Engineer: The target is an ADF-H domain-containing protein from Pentapetalae, possibly just one domain of it: MDVADQSRTTFHELQRKKTHRYVVFKIDEAKKEVVVEKTGNPAGRYDDFLASLPDNDCRYAVYDFDFVTSENCQKSKIFFVVW

The starting binder is a nanobody: QVQLVESGGGPVEAGGSLRLSCAASGRTSGIIAFAWFRQAPGKEREFLSVLHWILGLTSIADSVKGRFTMSRDPAKITVYLQMNGLKPEDTAVYYCAATEPKGRGYVIDEDADYDWGQGTQVTVSS

In silico complex, binder last:
Amino acid sequence: MDVADQSRTTFHELQRKKTHRYVVFKIDEAKKEVVVEKTGNPAGRYDDFLASLPDNDCRYAVYDFDFVTSENCQKSKIFFVVW
Amino acid sequence: QVQLVESGGGPVEAGGSLRLSCAASGRTSGIIAFAWFRQAPGKEREFLSVLHWILGLTSIADSVKGRFTMSRDPAKITVYLQMNGLKPEDTAVYYCAATEPKGRGYVIDEDADYDWGQGTQVTVSS
């Protein structure tokens, strides 16, 4: 199973926190590749992410939980989700 | 029954480098992620890094970002932790961990349901 170049690039965009709150990946069965299905707006929340996932199909995803402390420090927690 | 065997630990002088290895054997086909943790005497276990096995993507804890790097060799079902700029406070037992999906929406982070290796000692002298 290969990982498409776009999938790696999109993860790096999320990691730098420039354009995506989450990235959802799927398997392209014809190409046997992990590809980006969609991304989430940086203003989105976890509930929006969960609601976007299919009820009867599998996905891999990365979510960036991003917050600011009272001292105005940016904090981030990135985790993987298996759907 | 997955078995995880860490190696590469030992004594090292401050400022030095070590590469830890973790080889998986047994029932490995279901593994979706590997992680590294460490535990110093009298302290709670600390999350260091996680690698998603299918995506090949890694995340690393802020405390070691820039000094520690996680990588893999898919052919050997092995993950590595490259540790540079080691400090006496890095002295700990380092554990490899692996997990399989445990239902829909399984979250892979420091609280995932891991299988654990026995650990390897890293001792950094001043």

Numbering runs sequentially along each chain. Where do they meet?

Analyst: Along the target's strands and a neighboring helix. The binder's CDR2 covers target F11, F25, Y60 and F80, while its CDR3 pairs backbone to backbone with target F80 and V82. All structures and binding effects here are computed, not measured.

Engineer: What does H52F do in the binder's CDR2?

Analyst: Predicted binding is improved. Histidine lies against target Y60 and F80; phenylalanine keeps both and reaches V82, although binder I32 loses Y60. A nonpolar ring probably suits this greasy surface better. This variant becomes the baseline.

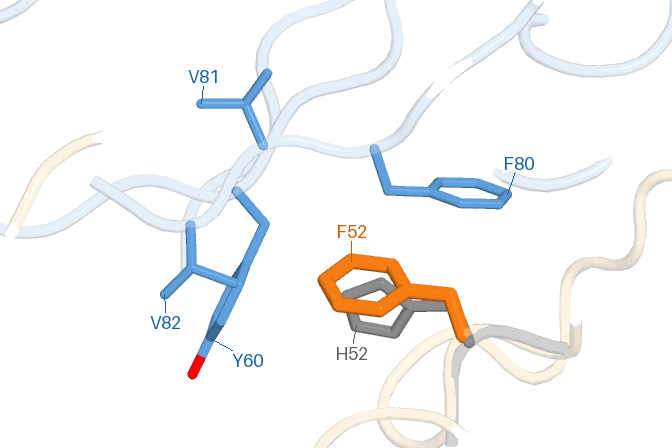
H52F beside target Y60, F80, V81 and V82, with the old side chain gray, the new one orange and target residues blue. The close-ups each come from a single predicted structure, whose polar contacts are dashed; the text counts only contacts that most of the models share.

Engineer: And I32E/L57E, in CDR1 and CDR2?

Analyst: That variant is predicted to bind far better. I32 only grazes target Y60 and V82, whereas E32 rests against both and hydrogen-bonds to Y60. Position 57 gives up target F80, keeps F11, and gains a salt bridge to R8 and a hydrogen bond to H12. Binder F52 shifts from target Y60 and V82 toward F11 and I78. Both glutamates find polar partners, so either could contribute, and both join the baseline.

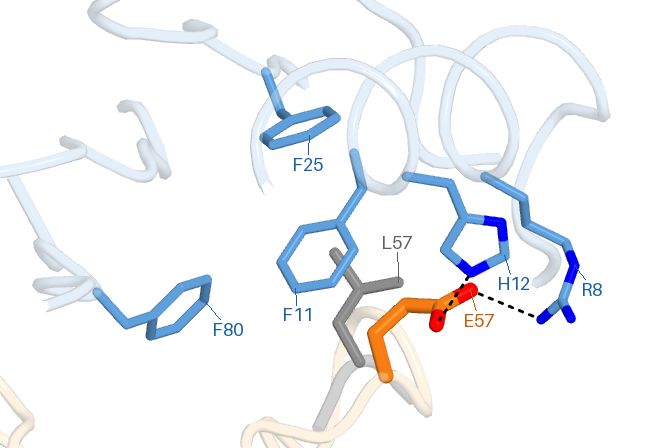
L57E with target R8, F11, H12, F25 and F80.

Engineer: How does E32D/R104G compare?

Analyst: Predicted binding is much weaker. The shorter D32 still touches target V82 but loses Y60. In CDR3, R104 hydrogen-bonds to the backbone of target P54 and D55 and leans on W83; glycine does neither. Lost reach at either position could be responsible.

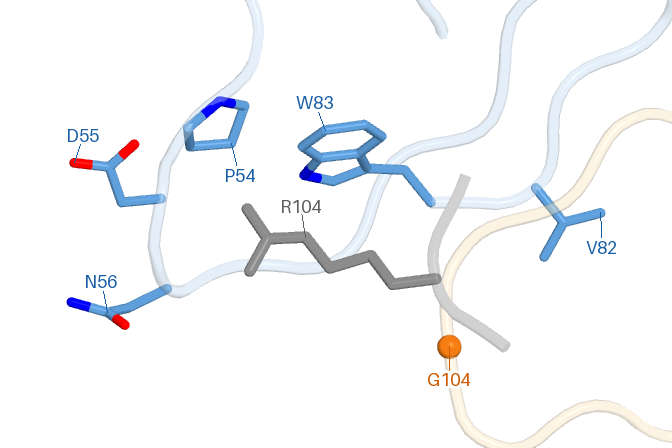
R104G near target P54, D55, N56, V82 and W83.

Engineer: What about I54L/L55H in CDR2?

Analyst: It is far less likely to bind, by the model, which cannot place it reliably. In the baseline, I54 meets target M1, V34, Y60 and F80, and L55 meets F11, F25 and F80. Polar histidine may suit those rings poorly, but the altered branching at 54 could matter too.

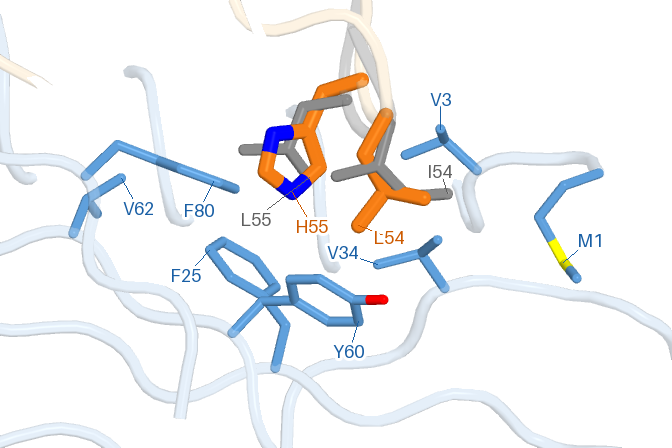
I54L/L55H among target M1, V3, F25, V34, Y60, V62 and F80.

Engineer: What happens with D109E in CDR3?

Analyst: Predicted binding is reduced. Both acids touch target F79, so the local contacts explain little. Elsewhere, binder E57 loses its salt bridge to target R8, which may contribute. The baseline keeps D109.

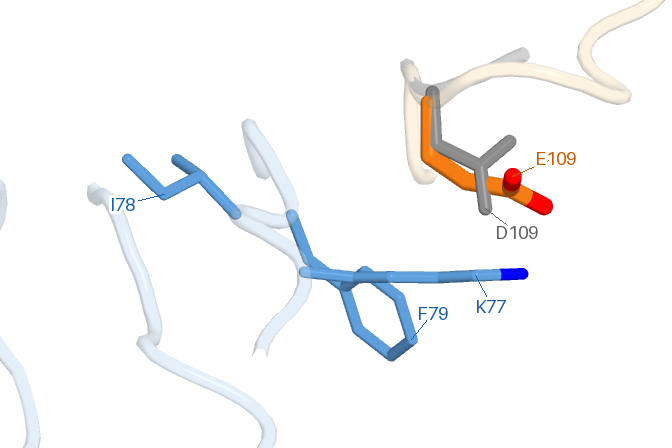
D109E beside target K77, I78 and F79.

Engineer: And L55A/I108P?

Analyst: It is predicted to bind much worse, and its placement is uncertain. Alanine has little with which to cover L55's aromatic partners. In CDR3, I108 lies against target F80 and shares a backbone hydrogen bond with it, while proline lacks the backbone NH used in strand pairing. Either substitution could be disruptive.

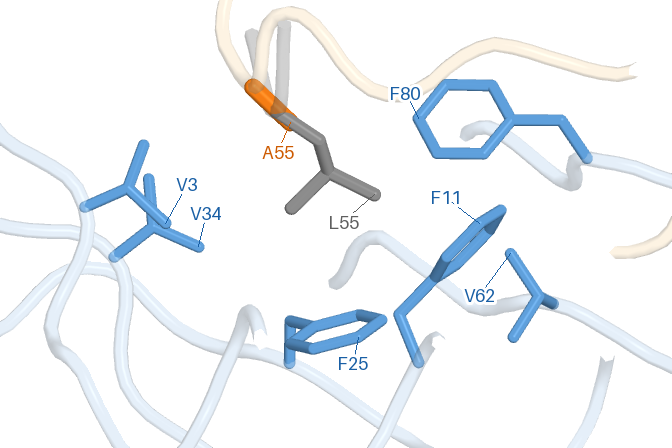
L55A, laid onto the baseline pose, with target V3, F11, F25, V34, V62 and F80.

Engineer: How does F52K/R104L fare?

Analyst: Predicted binding is greatly reduced, with no dependable docked structure. Lysine would put a charge where F52 nestles against target F11, I78 and F80. Leucine cannot make R104's side-chain hydrogen bonds to the target's P54 and D55 backbone. This variant cannot separate the two effects.

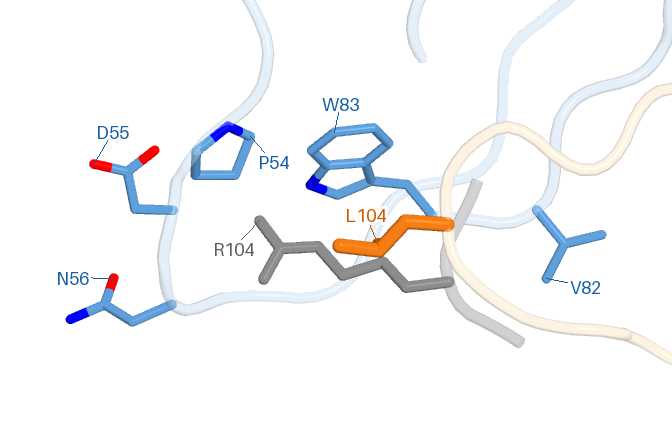
R104L, laid onto the baseline pose, near target P54, D55, N56, V82 and W83.

Engineer: What does Y106G do in CDR3?

Analyst: It makes predicted binding much weaker. The backbone hydrogen bond to target V82 survives, but binder E32 loses its bond to target Y60, and binder F52 and P101 lose target I78 and V82, respectively. Tyrosine may brace the loops, with glycine leaving them too flexible.

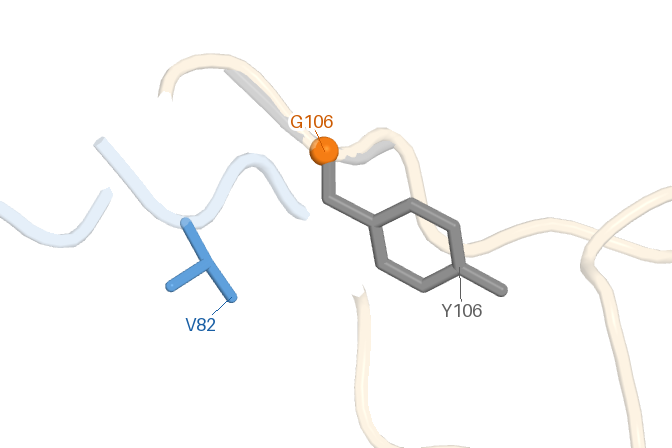
Y106G beside target V82.

Engineer: And E57L/P101G?

Analyst: By the model, it is much less likely to bind. Leucine touches target R8 and F11 but forfeits the salt bridge and the bond to H12. In CDR3, glycine gives up proline's contact with target V82, and binder E32 also loses target Y60. Missing polar bonds and a looser loop are both plausible causes.

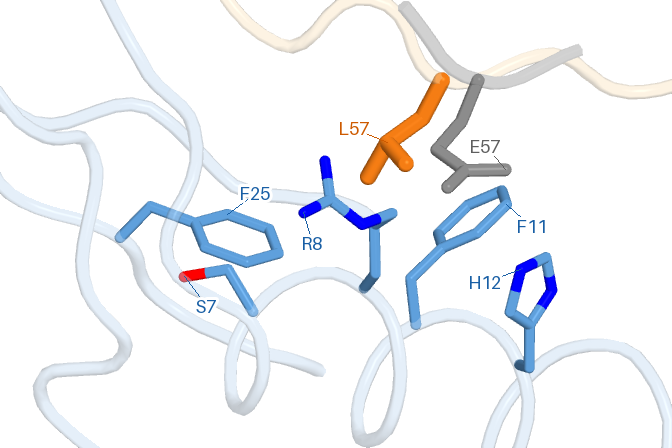
E57L with target S7, R8, F11, H12 and F25.

Engineer: What about V107W in CDR3?

Analyst: This variant is predicted to bind far worse. Valine touches target F79, while tryptophan also reaches Y46, F49, Y63 and V81. The added contacts do not explain the decline, though accommodating so large a ring may strain the paired strands.

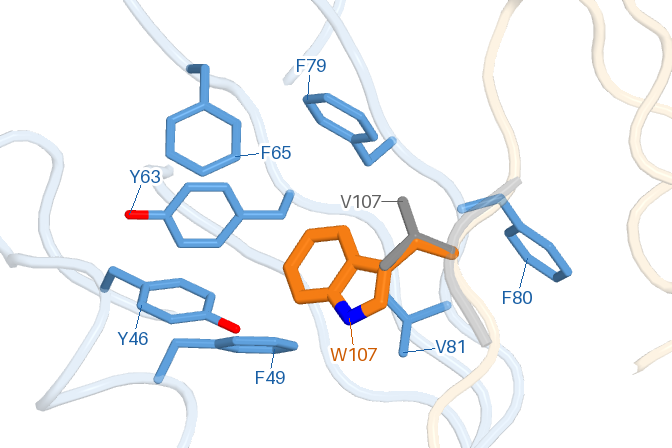
V107W among target Y46, F49, Y63, F65, F79, F80 and V81.

Engineer: How does G105F/Y106W do in the same loop?

Analyst: Predicted binding is sharply reduced. F105 reaches target L50, V81 and W83 but loses glycine's backbone hydrogen bond to V82. W106 keeps its own bond to V82, while binder F52 loses target I78. The pairing may depend on glycine's small size, although tryptophan's part is unresolved.

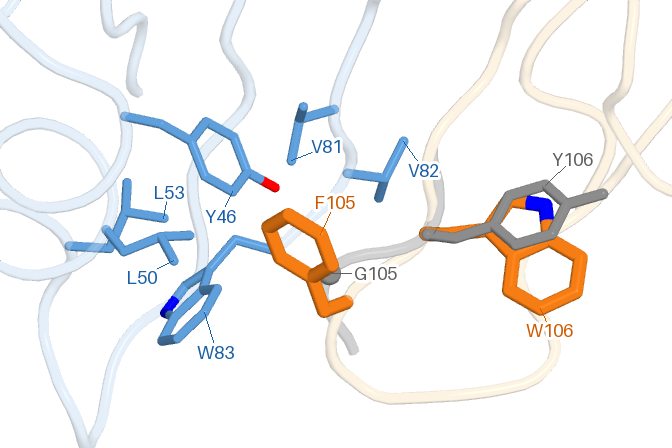
G105F/Y106W with target Y46, L50, L53, V81, V82 and W83.

Engineer: And D111L, farther along CDR3?

Analyst: Predicted binding is far weaker. Aspartate only brushes target K77, and leucine has no lasting partner. Binder I54 and P101 lose target M1 and V82, respectively. The direct contacts hardly account for this; a greasy side chain might alter the loop's shape.

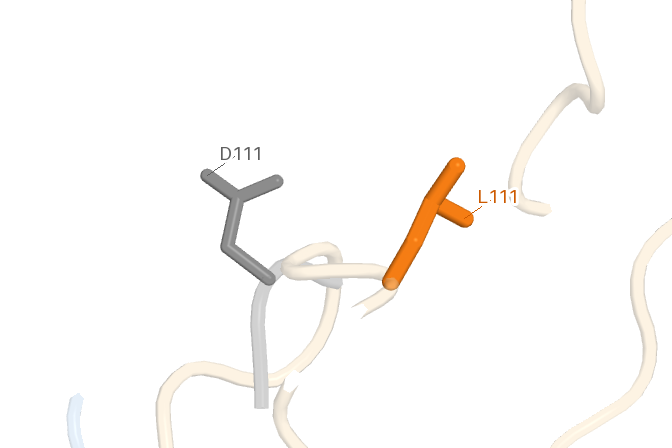
D111L, with the old binder laid onto the new pose and no target residue close enough to draw.

Engineer: What does E110R do next door?

Analyst: It leaves the binder much less likely to bind, by the model. Glutamate only skims target K77 in this baseline, but arginine presses a positive charge close to that lysine. Binder D111 gains a salt bridge to K77, while binder L55 loses target F11. Repulsion probably outweighs the new bridge.

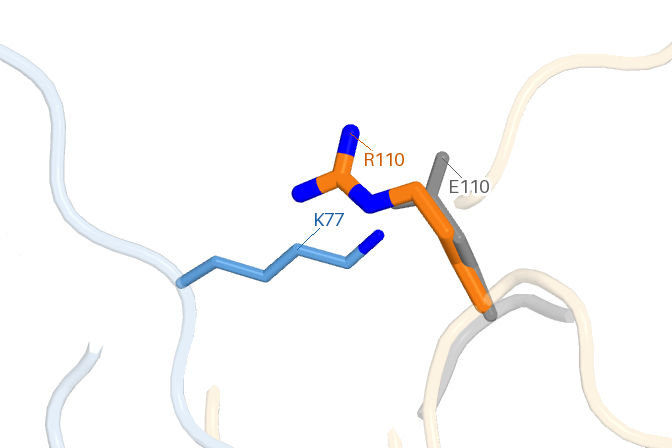
R110, from E110R, beside target K77.

Engineer: How about I54W/E57R?

Analyst: That pair is predicted to bind much worse. Tryptophan trades target M1 for V3 and F25, while binder L55 loses F25, suggesting crowding. R57 replaces the salt bridge to target R8 with like charges and loses H12. Binder E110 gains a bridge to target K77, but repulsion, bulk or both seem to dominate.

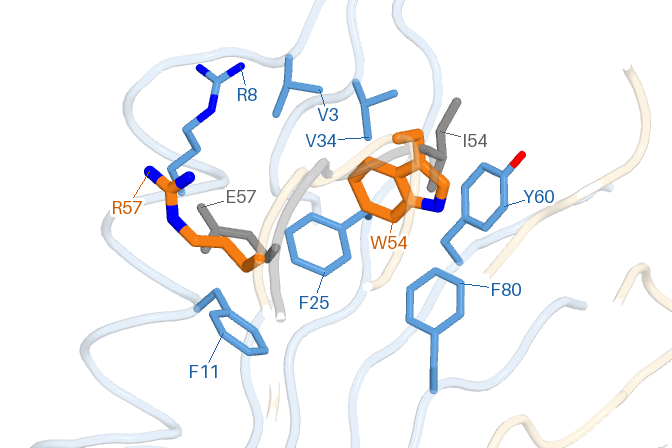
I54W/E57R with target V3, R8, F11, F25, V34, Y60 and F80.

Engineer: And F52K by itself?

Analyst: Predicted binding is greatly reduced, and the model settles on no trustworthy arrangement. So this substitution is sufficient without R104L. The likely cost is exchanging a ring for a charge among target F11, I78 and F80.

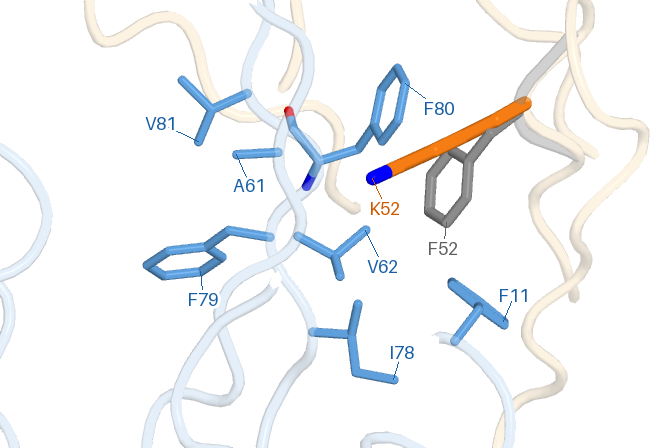
F52K, laid onto the baseline pose, with target F11, A61, V62, I78, F79, F80 and V81.

Engineer: What happens with E57P?

Analyst: Predicted binding is much weaker. Proline keeps none of glutamate's contacts with target R8, F11 and H12, and binder F52 loses target I78. This supports a role for the acid, although proline may also distort CDR2.

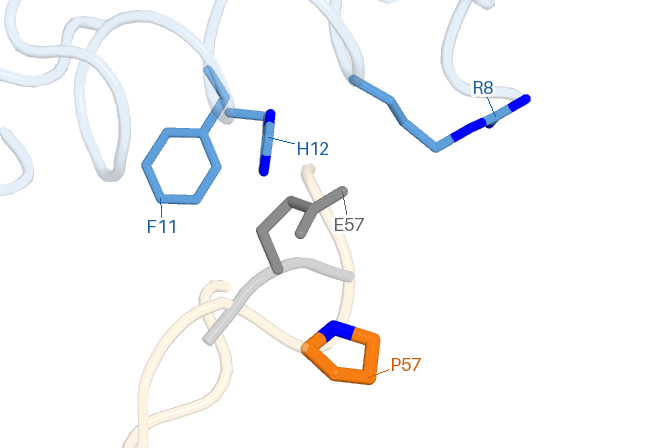
E57P near target R8, F11 and H12.

Engineer: What about A33G/D109E, in CDR1 and CDR3?

Analyst: It is more likely to bind, by the model. Neither residue at 33 holds a contact with the target, and 109 still touches target F79. Binder framework residue R72 even moves near the like-charged target R8, so contacts do not explain the gain. Since D109E alone is unfavorable, glycine may allow a helpful loop adjustment, by itself or with E109. Both enter the baseline.

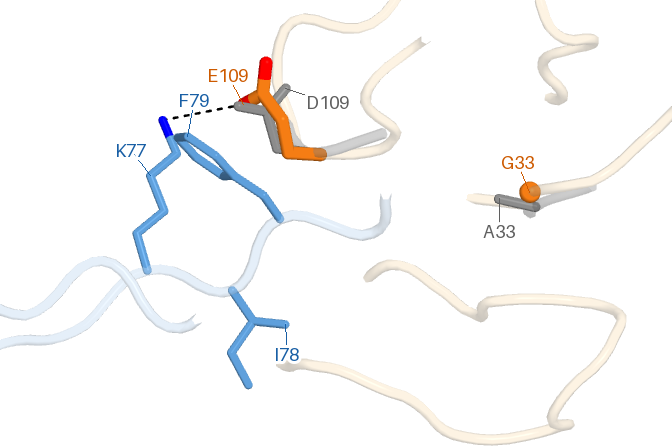
A33G/D109E, shown around target K77, I78 and F79.

Engineer: How does E32F/V107I compare with that?

Analyst: It is predicted to bind worse. Phenylalanine still touches target Y60 and V82 but cannot make glutamate's hydrogen bond to Y60. Isoleucine meets target F79 just as valine does. The lost bond is a plausible cause, though extra bulk at 107 could contribute.

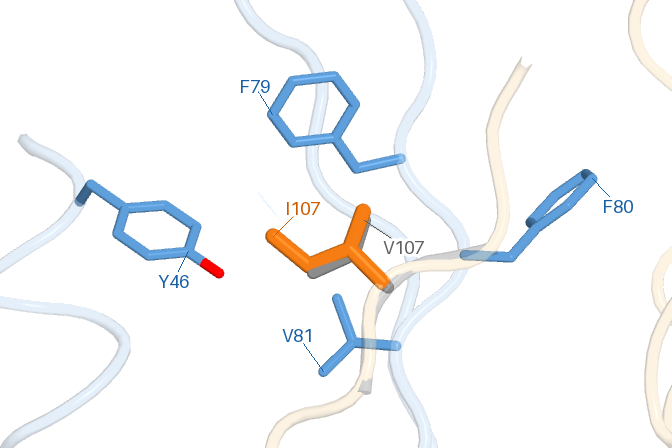
V107I with target Y46, F79, F80 and V81.

Engineer: And D111N?

Analyst: Predicted binding is essentially unchanged, so D111 stays. Neither residue maintains a target contact here. Taken with D111L, made on the earlier baseline, this suggests that a small polar side chain matters more than the charge.

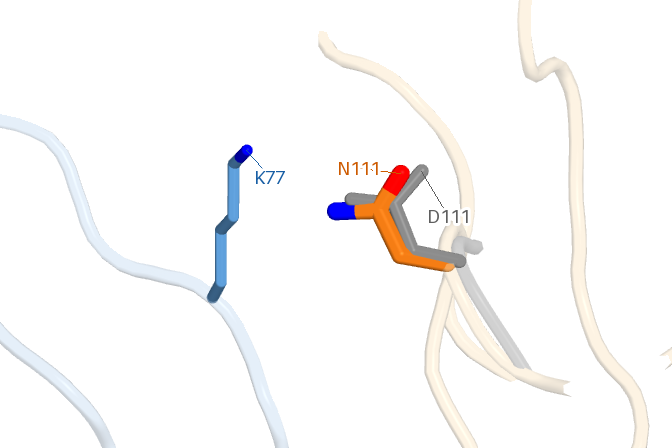
D111N with target K77.

Engineer: Which design comes out best overall?

Analyst: The one carrying I32E/A33G/H52F/L57E/D109E. It is predicted to bind far better than the start, with a confidently modelled interface that also includes a salt bridge from binder framework D62 to target K75.

Its sequence is: QVQLVESGGGPVEAGGSLRLSCAASGRTSGIEGFAWFRQAPGKEREFLSVLFWILGETSIADSVKGRFTMSRDPAKITVYLQMNGLKPEDTAVYYCAATEPKGRGYVIEEDADYDWGQGTQVTVSS

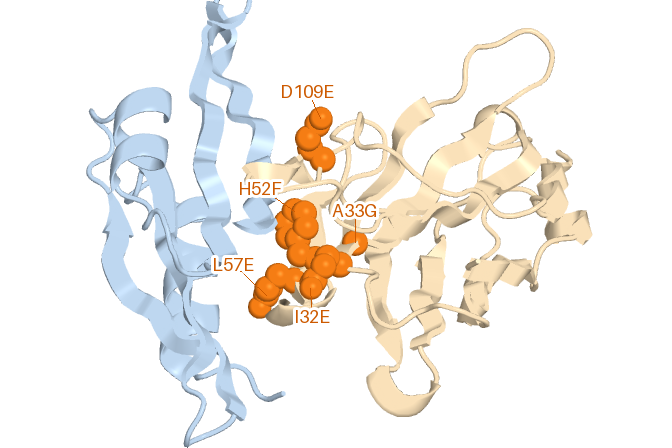
The whole final complex, with the target pale blue, the binder pale orange and side chains that differ from the start as orange spheres.

Engineer: What does this target want from a binder?

Analyst: The predictions favor a nonpolar center with matched polar edges. Binder F52, I54 and L55 cover the greasy patch around target F80, with an aromatic ring at 52 and medium aliphatic side chains beside it. At the edges, binder E57 pairs with target R8 and H12, and E32 reaches target Y60, though the evidence for E32 comes from paired substitutions.

In CDR3, the predictions favor preserving the backbone pairing of binder G105, Y106 and I108 with target V82 and F80. That goes with a substantial side chain at 106, a compact one at 107, and R104 reaching the backbone of target D55. Position 111 appears to suit a small polar residue, and E109 is favored only alongside G33.

They disfavor a positive charge in the nonpolar center or facing target R8 or K77, proline at 57, and bulk that adds contacts while crowding the paired strands.